# Substitutions in a nanobody against a bacterial phosphoribosyltransferase domain-containing protein

The target, a bacterial phosphoribosyltransferase domain-containing protein: MNDTFCIPSNFQLVYQPQAIAGAVERMGRDIGVWADQVWRESHTDLLAIPILRGAIFFFADLVRAIPHSVEIAPARTWAYEDTENNKQRPQVQVNLEQVPAKGRSVLLVDDICDSGRTLHVLKQALLQAGARVVKSAVLVKRELPGENMDPDWIGFTYKGPEWLVGYGMDDCDRFRNLPGVYTILQAEKK

The starting nanobody, numbered sequentially along its chain: QVQLQESGGGLVQTGGSLRLSCKASGRTSSINIMAWSRQAPGKQREFVASIWTGNGSTYYSGSVKGRFTVSRDNAKETVYLQMNDLKPEDSAVYYCAAGEFREFGGRRSGKTYWGRGTQVTVSS

Every structure and binding effect described here is computed, not measured.

## Trial 1: Asn55Asp/Phe101Trp

Is Asn55Asp/Phe101Trp predicted to bind better than, worse than or the same as the starting design?

Result: Worse. In the starting binder, CDR3's Phe101 rests against target Arg142, Pro161 and Trp163, while CDR2's Asn55 only grazes target Pro145. The variant cannot be placed reliably. Tryptophan may be too bulky, though the added charge could also matter. The starting design stays.

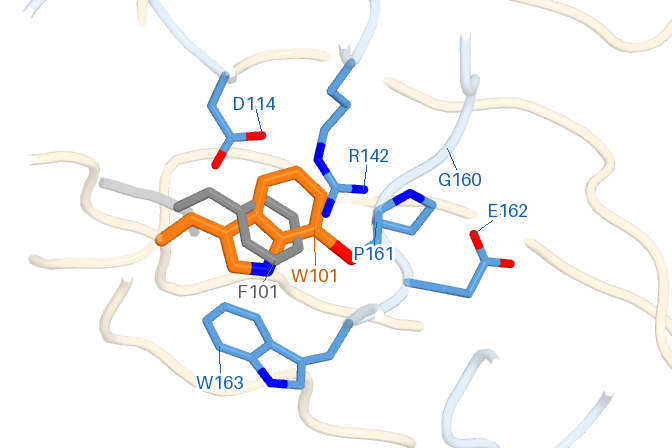
Phe101Trp near target Arg142, Pro161 and Trp163, with the old side chain gray, the new one orange and target residues blue. Dashes in these pictures mark polar contacts in a single prediction; some don't hold up in repeat predictions, and the text doesn't count them.

## Trial 2: Phe101Val/Arg102His/Ser109Asp

Would Phe101Val/Arg102His/Ser109Asp make a stronger or weaker candidate?

Result: Much weaker, the prediction suggests. Valine removes binder Phe101's ring, histidine shortens Arg102 beside target Pro90, and aspartate adds charge at the edge of target Trp163. No dependable pose emerges, so no single CDR3 change can be blamed. None is kept.

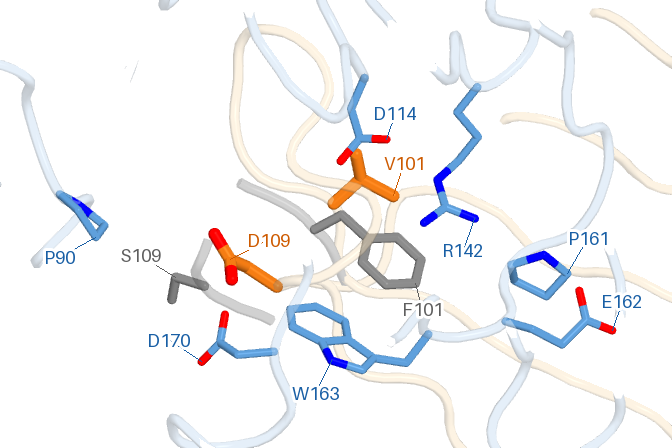
Phe101Val and Ser109Asp, overlaid on the earlier pose, near target Pro161, Trp163 and Asp170.

## Trial 3: Tyr59Phe/Arg108Lys/Thr112Val

Would predicted binding suffer with Tyr59Phe/Arg108Lys/Thr112Val?

Result: Yes, it would. Binder Arg108 hydrogen-bonds to the backbone of target Leu164 and Asp170, and binder Thr112 to that of Pro161 and Trp163. Lysine offers fewer donors and valine's side chain none, which may explain the uncertain pose. CDR2's Tyr59, beside target Glu143, also loses its hydroxyl. All three are dropped.

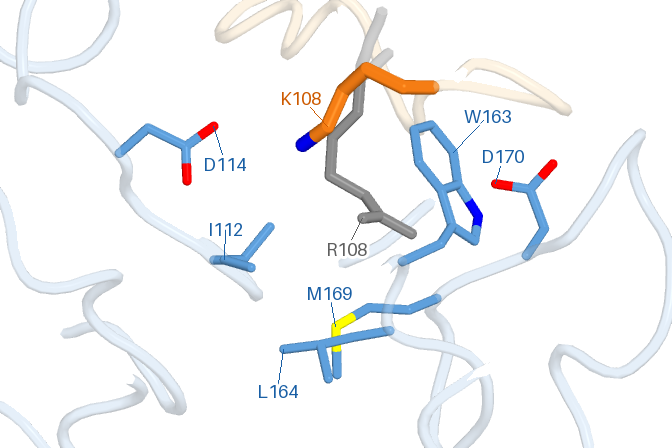
Arg108Lys near target Trp163, Leu164, Met169 and Asp170.

## Trial 4: Tyr59Asn/Glu103Met

True or false: Tyr59Asn/Glu103Met is expected to impair recognition of the target.

Result: True, and severely. CDR3's Glu103 hydrogen-bonds to the backbone of the target's Asp114–Gly116 loop. A carboxylate suits a run of backbone NH groups, and methionine is a poor replacement. Binder position 59 also loses its ring, and the model finds no convincing pose. Neither change stays.

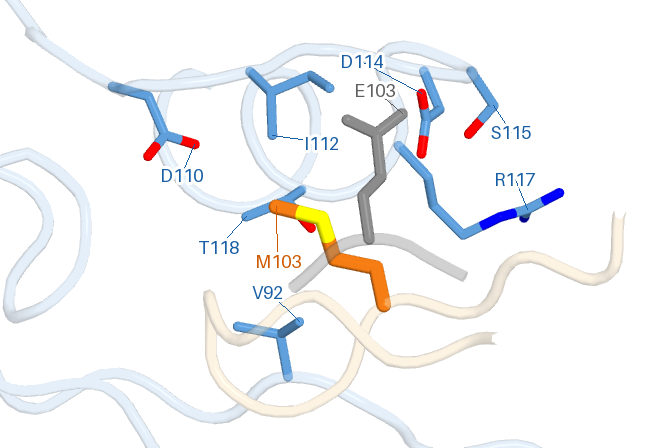
Glu103Met, overlaid on the earlier pose, near target Asp114, Ser115 and Thr118.

## Trial 5: Trp52Arg/Gly99Met/Lys111Arg

Is modelled complex formation favoured or disfavoured by Trp52Arg/Gly99Met/Lys111Arg?

Result: Strongly favoured. In CDR2, Trp52 lay against target Leu144 and Pro145. Arg52 keeps the proline contact and adds hydrogen bonds to its backbone and to target Asn148. In CDR3, Met99 reaches target Arg142 and Pro161, where glycine hardly made contact, while Arg111 merely brushes Trp163.

The pose shifts: binder Tyr59 gains a hydrogen bond to target Glu143, while binder Arg45 and Ser50 lose theirs. Better anchoring and filling plausibly contribute, though neither is isolated. This becomes the best design so far.

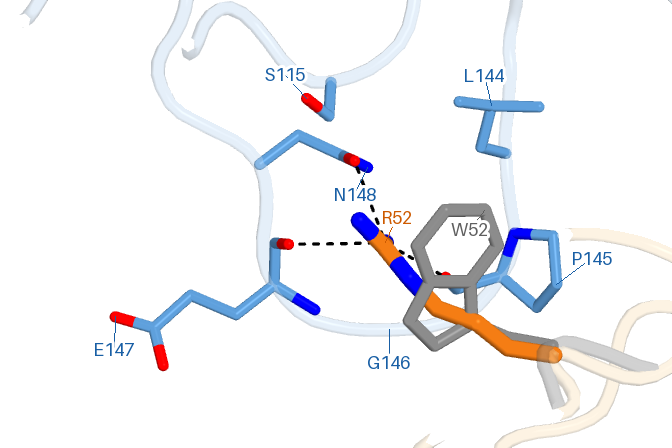
Trp52Arg near target Pro145 and Asn148, with the earlier binder overlaid on the variant's pose.

## Trial 6: Ser57Phe/Phe104Ile/Gly110Arg/Arg111Asn

Is Ser57Phe/Phe104Ile/Gly110Arg/Arg111Asn predicted to be affinity-enhancing, affinity-reducing or affinity-neutral?

Result: Sharply affinity-reducing. Binder Ser57 sits against target Pro145, and Phe104 against target Thr77, Val92 and Thr118. Binder positions 110 and 111 only skim target Trp163. Enlarging the serine or glycine might crowd the interface or strain a loop, but without a trustworthy pose the cause stays open. All four are discarded.

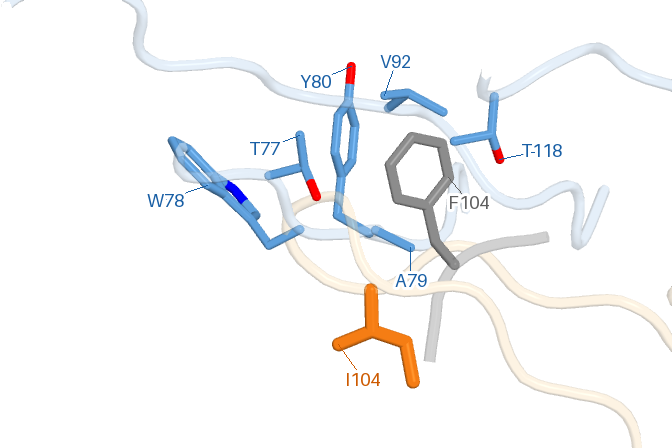
Phe104Ile, overlaid on the earlier pose, near target Thr77, Val92 and Thr118.

## Trial 7: Arg27Gln/Tyr59Lys/Arg108Val

Is Arg27Gln/Tyr59Lys/Arg108Val predicted to be better than, worse than or the same as the best design so far?

Result: Far worse. Lys59 replaces tyrosine's hydrogen bond to target Glu143 with a salt bridge. Val108 meets target Trp163, whereas Arg108 had lost steady contact by this stage, and CDR1's position 27 stays unengaged. However, the pose moves: binder Arg52 loses target Asn148, and binder Arg102 loses Asp114 and Trp163 while pairing with Glu81. These losses may outweigh the new salt bridges. Nothing is carried forward.

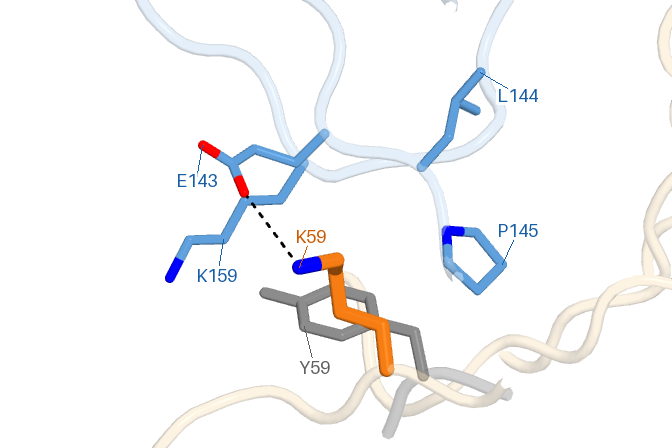
Tyr59Lys near target Glu143, Leu144 and Pro145.

## Trial 8: Ser57Glu/Tyr59Trp/Glu100Val/Arg102Lys

Does Ser57Glu/Tyr59Trp/Glu100Val/Arg102Lys give a stronger or weaker candidate?

Result: Much weaker, by prediction. Binder Arg102 lay against target Ile112 and Trp163 and hydrogen-bonded to the backbone of Leu164. Lysine gives these up for salt bridges with target Asp110 and Asp111, suggesting that charge alone cannot replace arginine's fit. Trp59 loses the bond to target Glu143, Glu57 gains one to Gly146's backbone, and Val100 remains peripheral. The set is dropped.

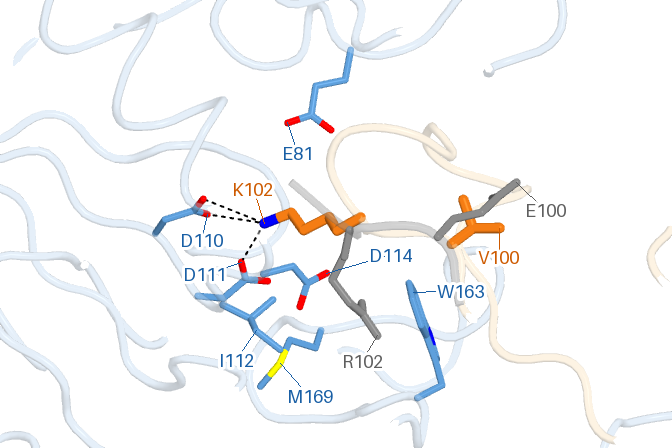
Arg102Lys and Glu100Val near target Asp110, Asp111 and Trp163.

## Trial 9: Tyr59Glu/Glu100Asp/Arg102Trp/Thr112Ile

If Tyr59Glu/Glu100Asp/Arg102Trp/Thr112Ile were made, would modelled binding suffer?

Result: Yes, greatly. No reliable pose is found. Glutamate at binder position 59 could repel target Glu143, tryptophan lacks Arg102's charge and multiple donors, and isoleucine lacks the hydroxyl of Thr112, which bonded to target Pro161's backbone. Binder Glu100 had little contact to lose. None is retained.

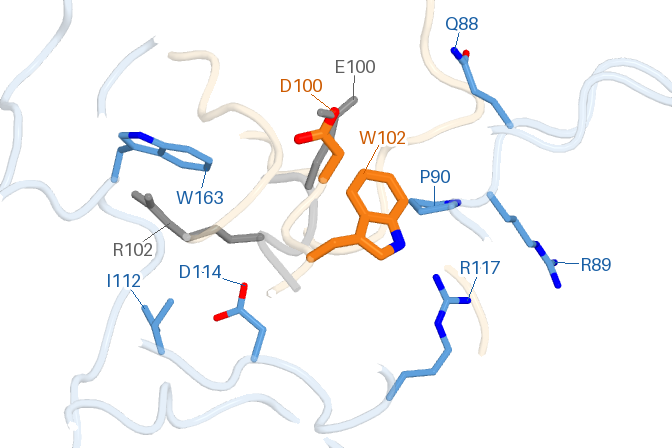
Arg102Trp and Glu100Asp, overlaid on the earlier pose, near target Ile112, Asp114 and Trp163.

## Trial 10: Ser30Gln/Ser57Arg/Phe101Trp

Ser30Gln/Ser57Arg/Phe101Trp would impair predicted recognition. True?

Result: True, to a large degree. Binder Phe101 now nestles against target Asp114, Ser115 and Leu144, and Ser57 against Pro145, while CDR1's Ser30 has no lasting contact. As with the earlier Trp101 variant, the pose becomes uncertain. Excess bulk at 101 or 57 is plausible but unproven. All three are set aside.

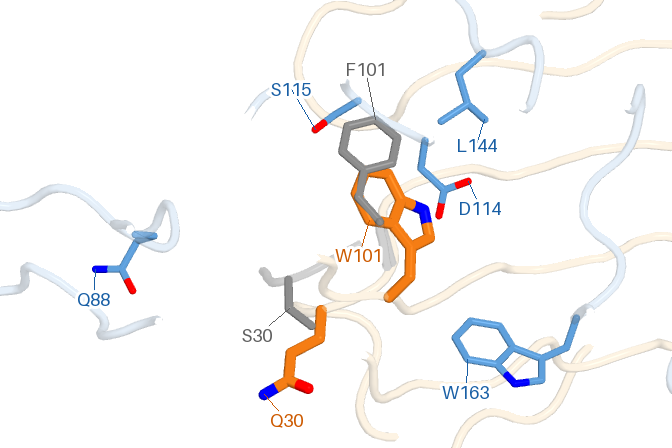
Phe101Trp and Ser30Gln near target Asp114, Ser115 and Leu144.

## Trial 11: Ile51Ser/Tyr59Gln

Does the model favour or disfavour complex formation with Ile51Ser/Tyr59Gln?

Result: It favours it. Gln59 lies against target Glu143, Pro145 and Lys159, without tyrosine's hydrogen bond. Binder position 51 stays at the fringe of target Pro145. A neutral, flexible amide may suit these oppositely charged neighbours, but the contacts do not clearly explain the gain. Both substitutions enter the best design so far.

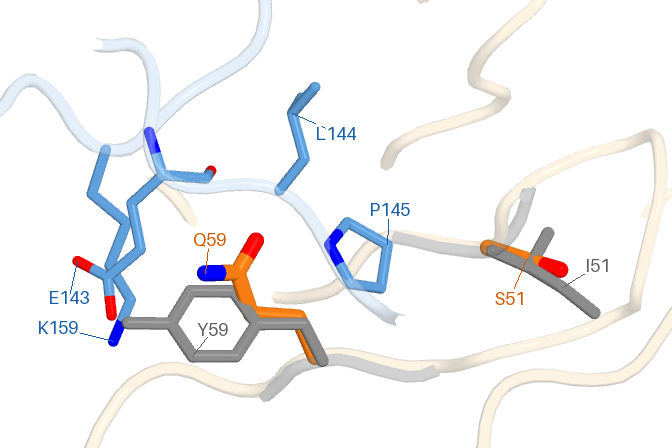
Tyr59Gln and Ile51Ser near target Glu143, Pro145 and Lys159.

## Trial 12: Arg27His/Ile33Val/Ser57Asp/Arg111Leu

How would you classify the predicted effect of Arg27His/Ile33Val/Ser57Asp/Arg111Leu: affinity-enhancing, affinity-reducing or affinity-neutral?

Result: Strongly affinity-reducing. Shortening CDR1's Ile33 keeps target Pro145 but loses Leu144. Asp57 adds contact with target Gly146, yet brings negative charge toward Glu147. Binder positions 27 and 111 make little or no contact. Binder Gln59, Arg102 and Glu103 also lose interactions, suggesting a general loosening. The changes are discarded.

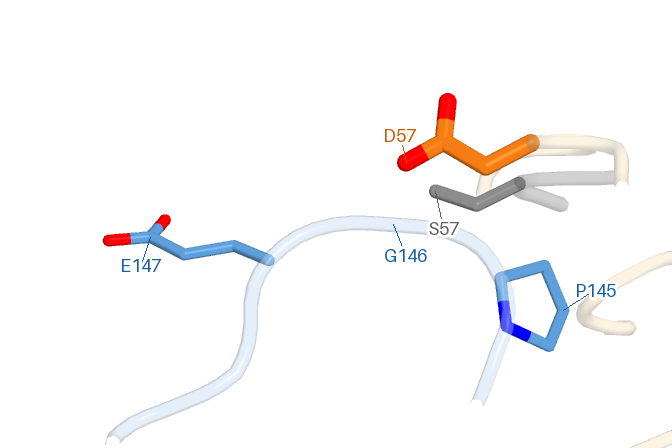
Ser57Asp near target Pro145, Gly146 and Glu147.

## Trial 13: Ser50Ala/Ser51Ile/Glu100Lys/Phe104Glu

Should Ser50Ala/Ser51Ile/Glu100Lys/Phe104Glu bind better than, worse than or the same as the best design so far?

Result: Better, the model predicts. Binder Phe104 occupied a largely hydrophobic patch including target Val92, Val94 and Leu122. Glu104 instead rests on target Pro90, and neighbouring binder Glu103 gains contacts with target Asp114 and Ser115, though it loses a bond to Thr118. This reseating may help, as might lysine at 100 near acidic Asp114. Ala50 and the restored Ile51 scarcely reach the target. All four are carried forward.

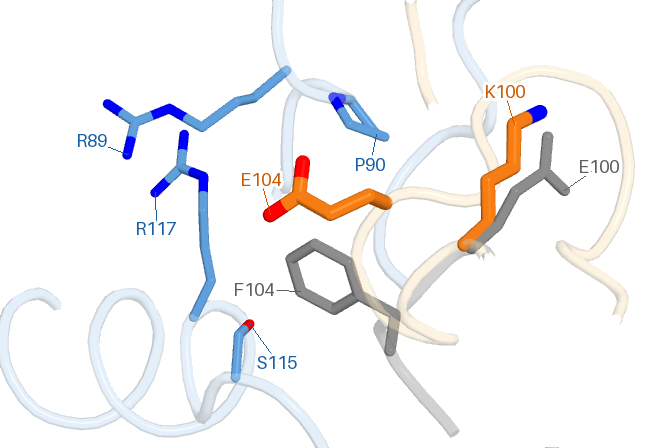
Phe104Glu and Glu100Lys near target Pro90, Ser115 and Arg117, with the earlier binder overlaid on the variant's pose.

## Trial 14: Gln59Tyr/Met99Asp

Would Gln59Tyr/Met99Asp strengthen or weaken the candidate?

Result: It is predicted to weaken it greatly. Binder Gln59 now hydrogen-bonds to target Glu143's backbone, and Met99 fills space against target Arg142 and Pro161. The variant has no settled pose. Aspartate is short and probably costly to bury there, even near an arginine, though the tyrosine may contribute. Neither is kept.

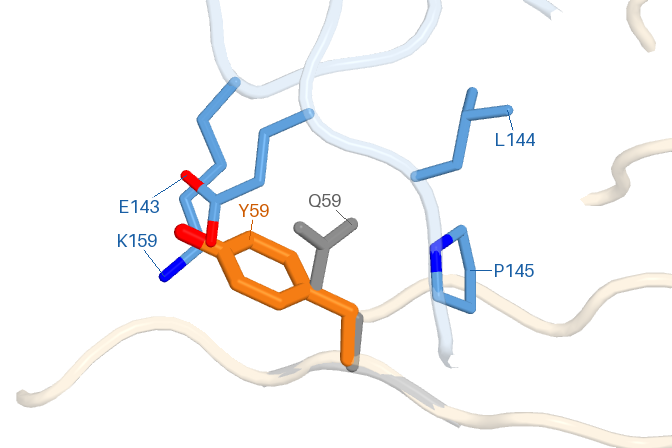
Gln59Tyr, overlaid on the earlier pose, near target Glu143, Pro145 and Lys159.

## Trial 15: Gln59Tyr/Glu104Phe

Would binding be expected to suffer with Gln59Tyr/Glu104Phe?

Result: Yes, it would. Tyr59 hydrogen-bonds to target Glu143 and Lys159, and Phe104 touches Arg117 as well as Pro90, so the contacts do not explain the decline. Tyr59 permits a defined pose here, which points toward Asp99 as the previous trial's greater problem. The binder keeps Gln59 and Glu104.

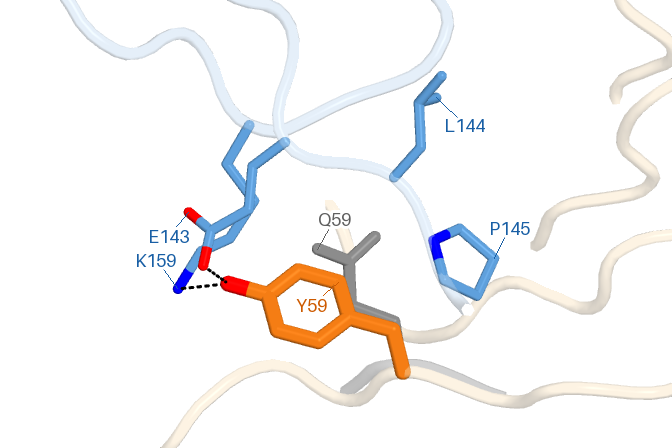
Gln59Tyr near target Glu143, Pro145 and Lys159.

## Trial 16: Arg52Tyr/Glu104Asp/Arg111Lys

True or false: Arg52Tyr/Glu104Asp/Arg111Lys is predicted to impair recognition.

Result: True, substantially. Tyr52 still touches target Pro145 but loses arginine's hydrogen bonds to the backbone of Pro145 and Glu147, a likely cost. Asp104 keeps target Pro90, and Lys111 remains marginal. Binder Arg102 also loses target Met169, and binder Glu103 approaches like-charged target Asp110. These substitutions are dropped.

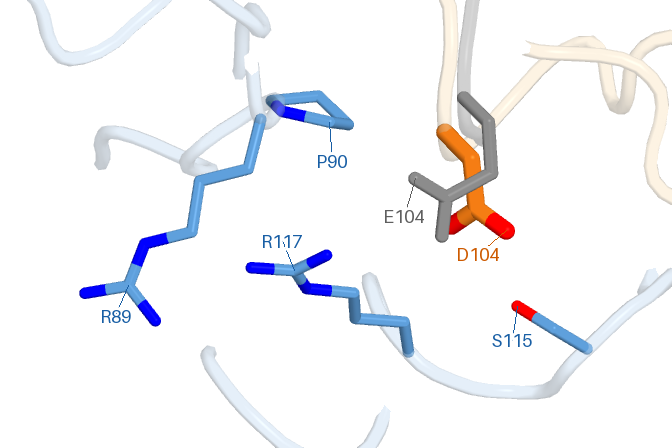
Glu104Asp near target Arg89, Pro90 and Arg117.

## What this target wants from a binder

The best design overall comes from trial 13 and carries Ser50Ala/Trp52Arg/Tyr59Gln/Gly99Met/Glu100Lys/Phe104Glu/Lys111Arg. It has a confidently modelled interface and is predicted to bind far better than the start.

Its sequence: QVQLQESGGGLVQTGGSLRLSCKASGRTSSINIMAWSRQAPGKQREFVAAIRTGNGSTQYSGSVKGRFTVSRDNAKETVYLQMNDLKPEDSAVYYCAAMKFREEGGRRSGRTYWGRGTQVTVSS

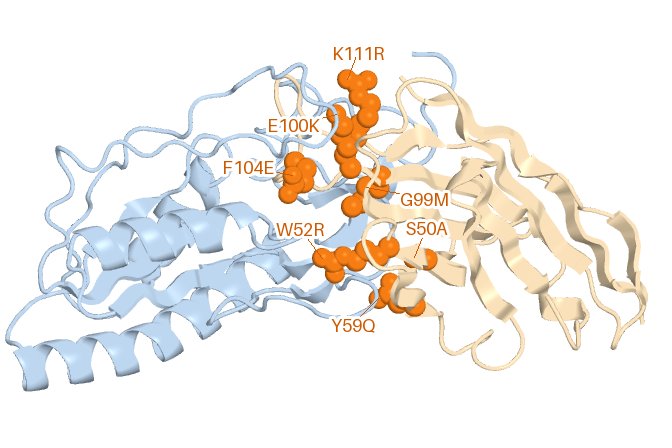
The final complex, with the target pale blue, the binder pale orange and side chains that differ from the start as orange spheres.

The predictions favor hydrogen bonds to the backbone of the target's loops, although every trial combined substitutions, so individual preferences are inferred. Along target Glu143–Glu147, they favor a long donor, arginine, at binder position 52, a neutral amide at 59, a small serine at 57 and isoleucine at 33.

In CDR3, they favor Glu103 against the target's Asp114–Gly116 backbone, with Phe101 alongside and Glu104 by target Pro90. Binder Arg102 lies against target Trp163 and Met169, bonds to Leu164's backbone and forms a salt bridge with Asp170. Around target Pro161, they favor hydrophobic bulk from Met99 and hydrogen bonding from Thr112, supported by framework Phe47 and Trp114.

The predictions argue against enlarging or charging binder position 57, charging 59, putting aspartate at 99, resizing Phe101, or replacing the hydrogen-bonding side chains at 52, 102, 103 and 112. An added salt bridge or extra contact is no guarantee of predicted improvement, especially when these anchors are lost.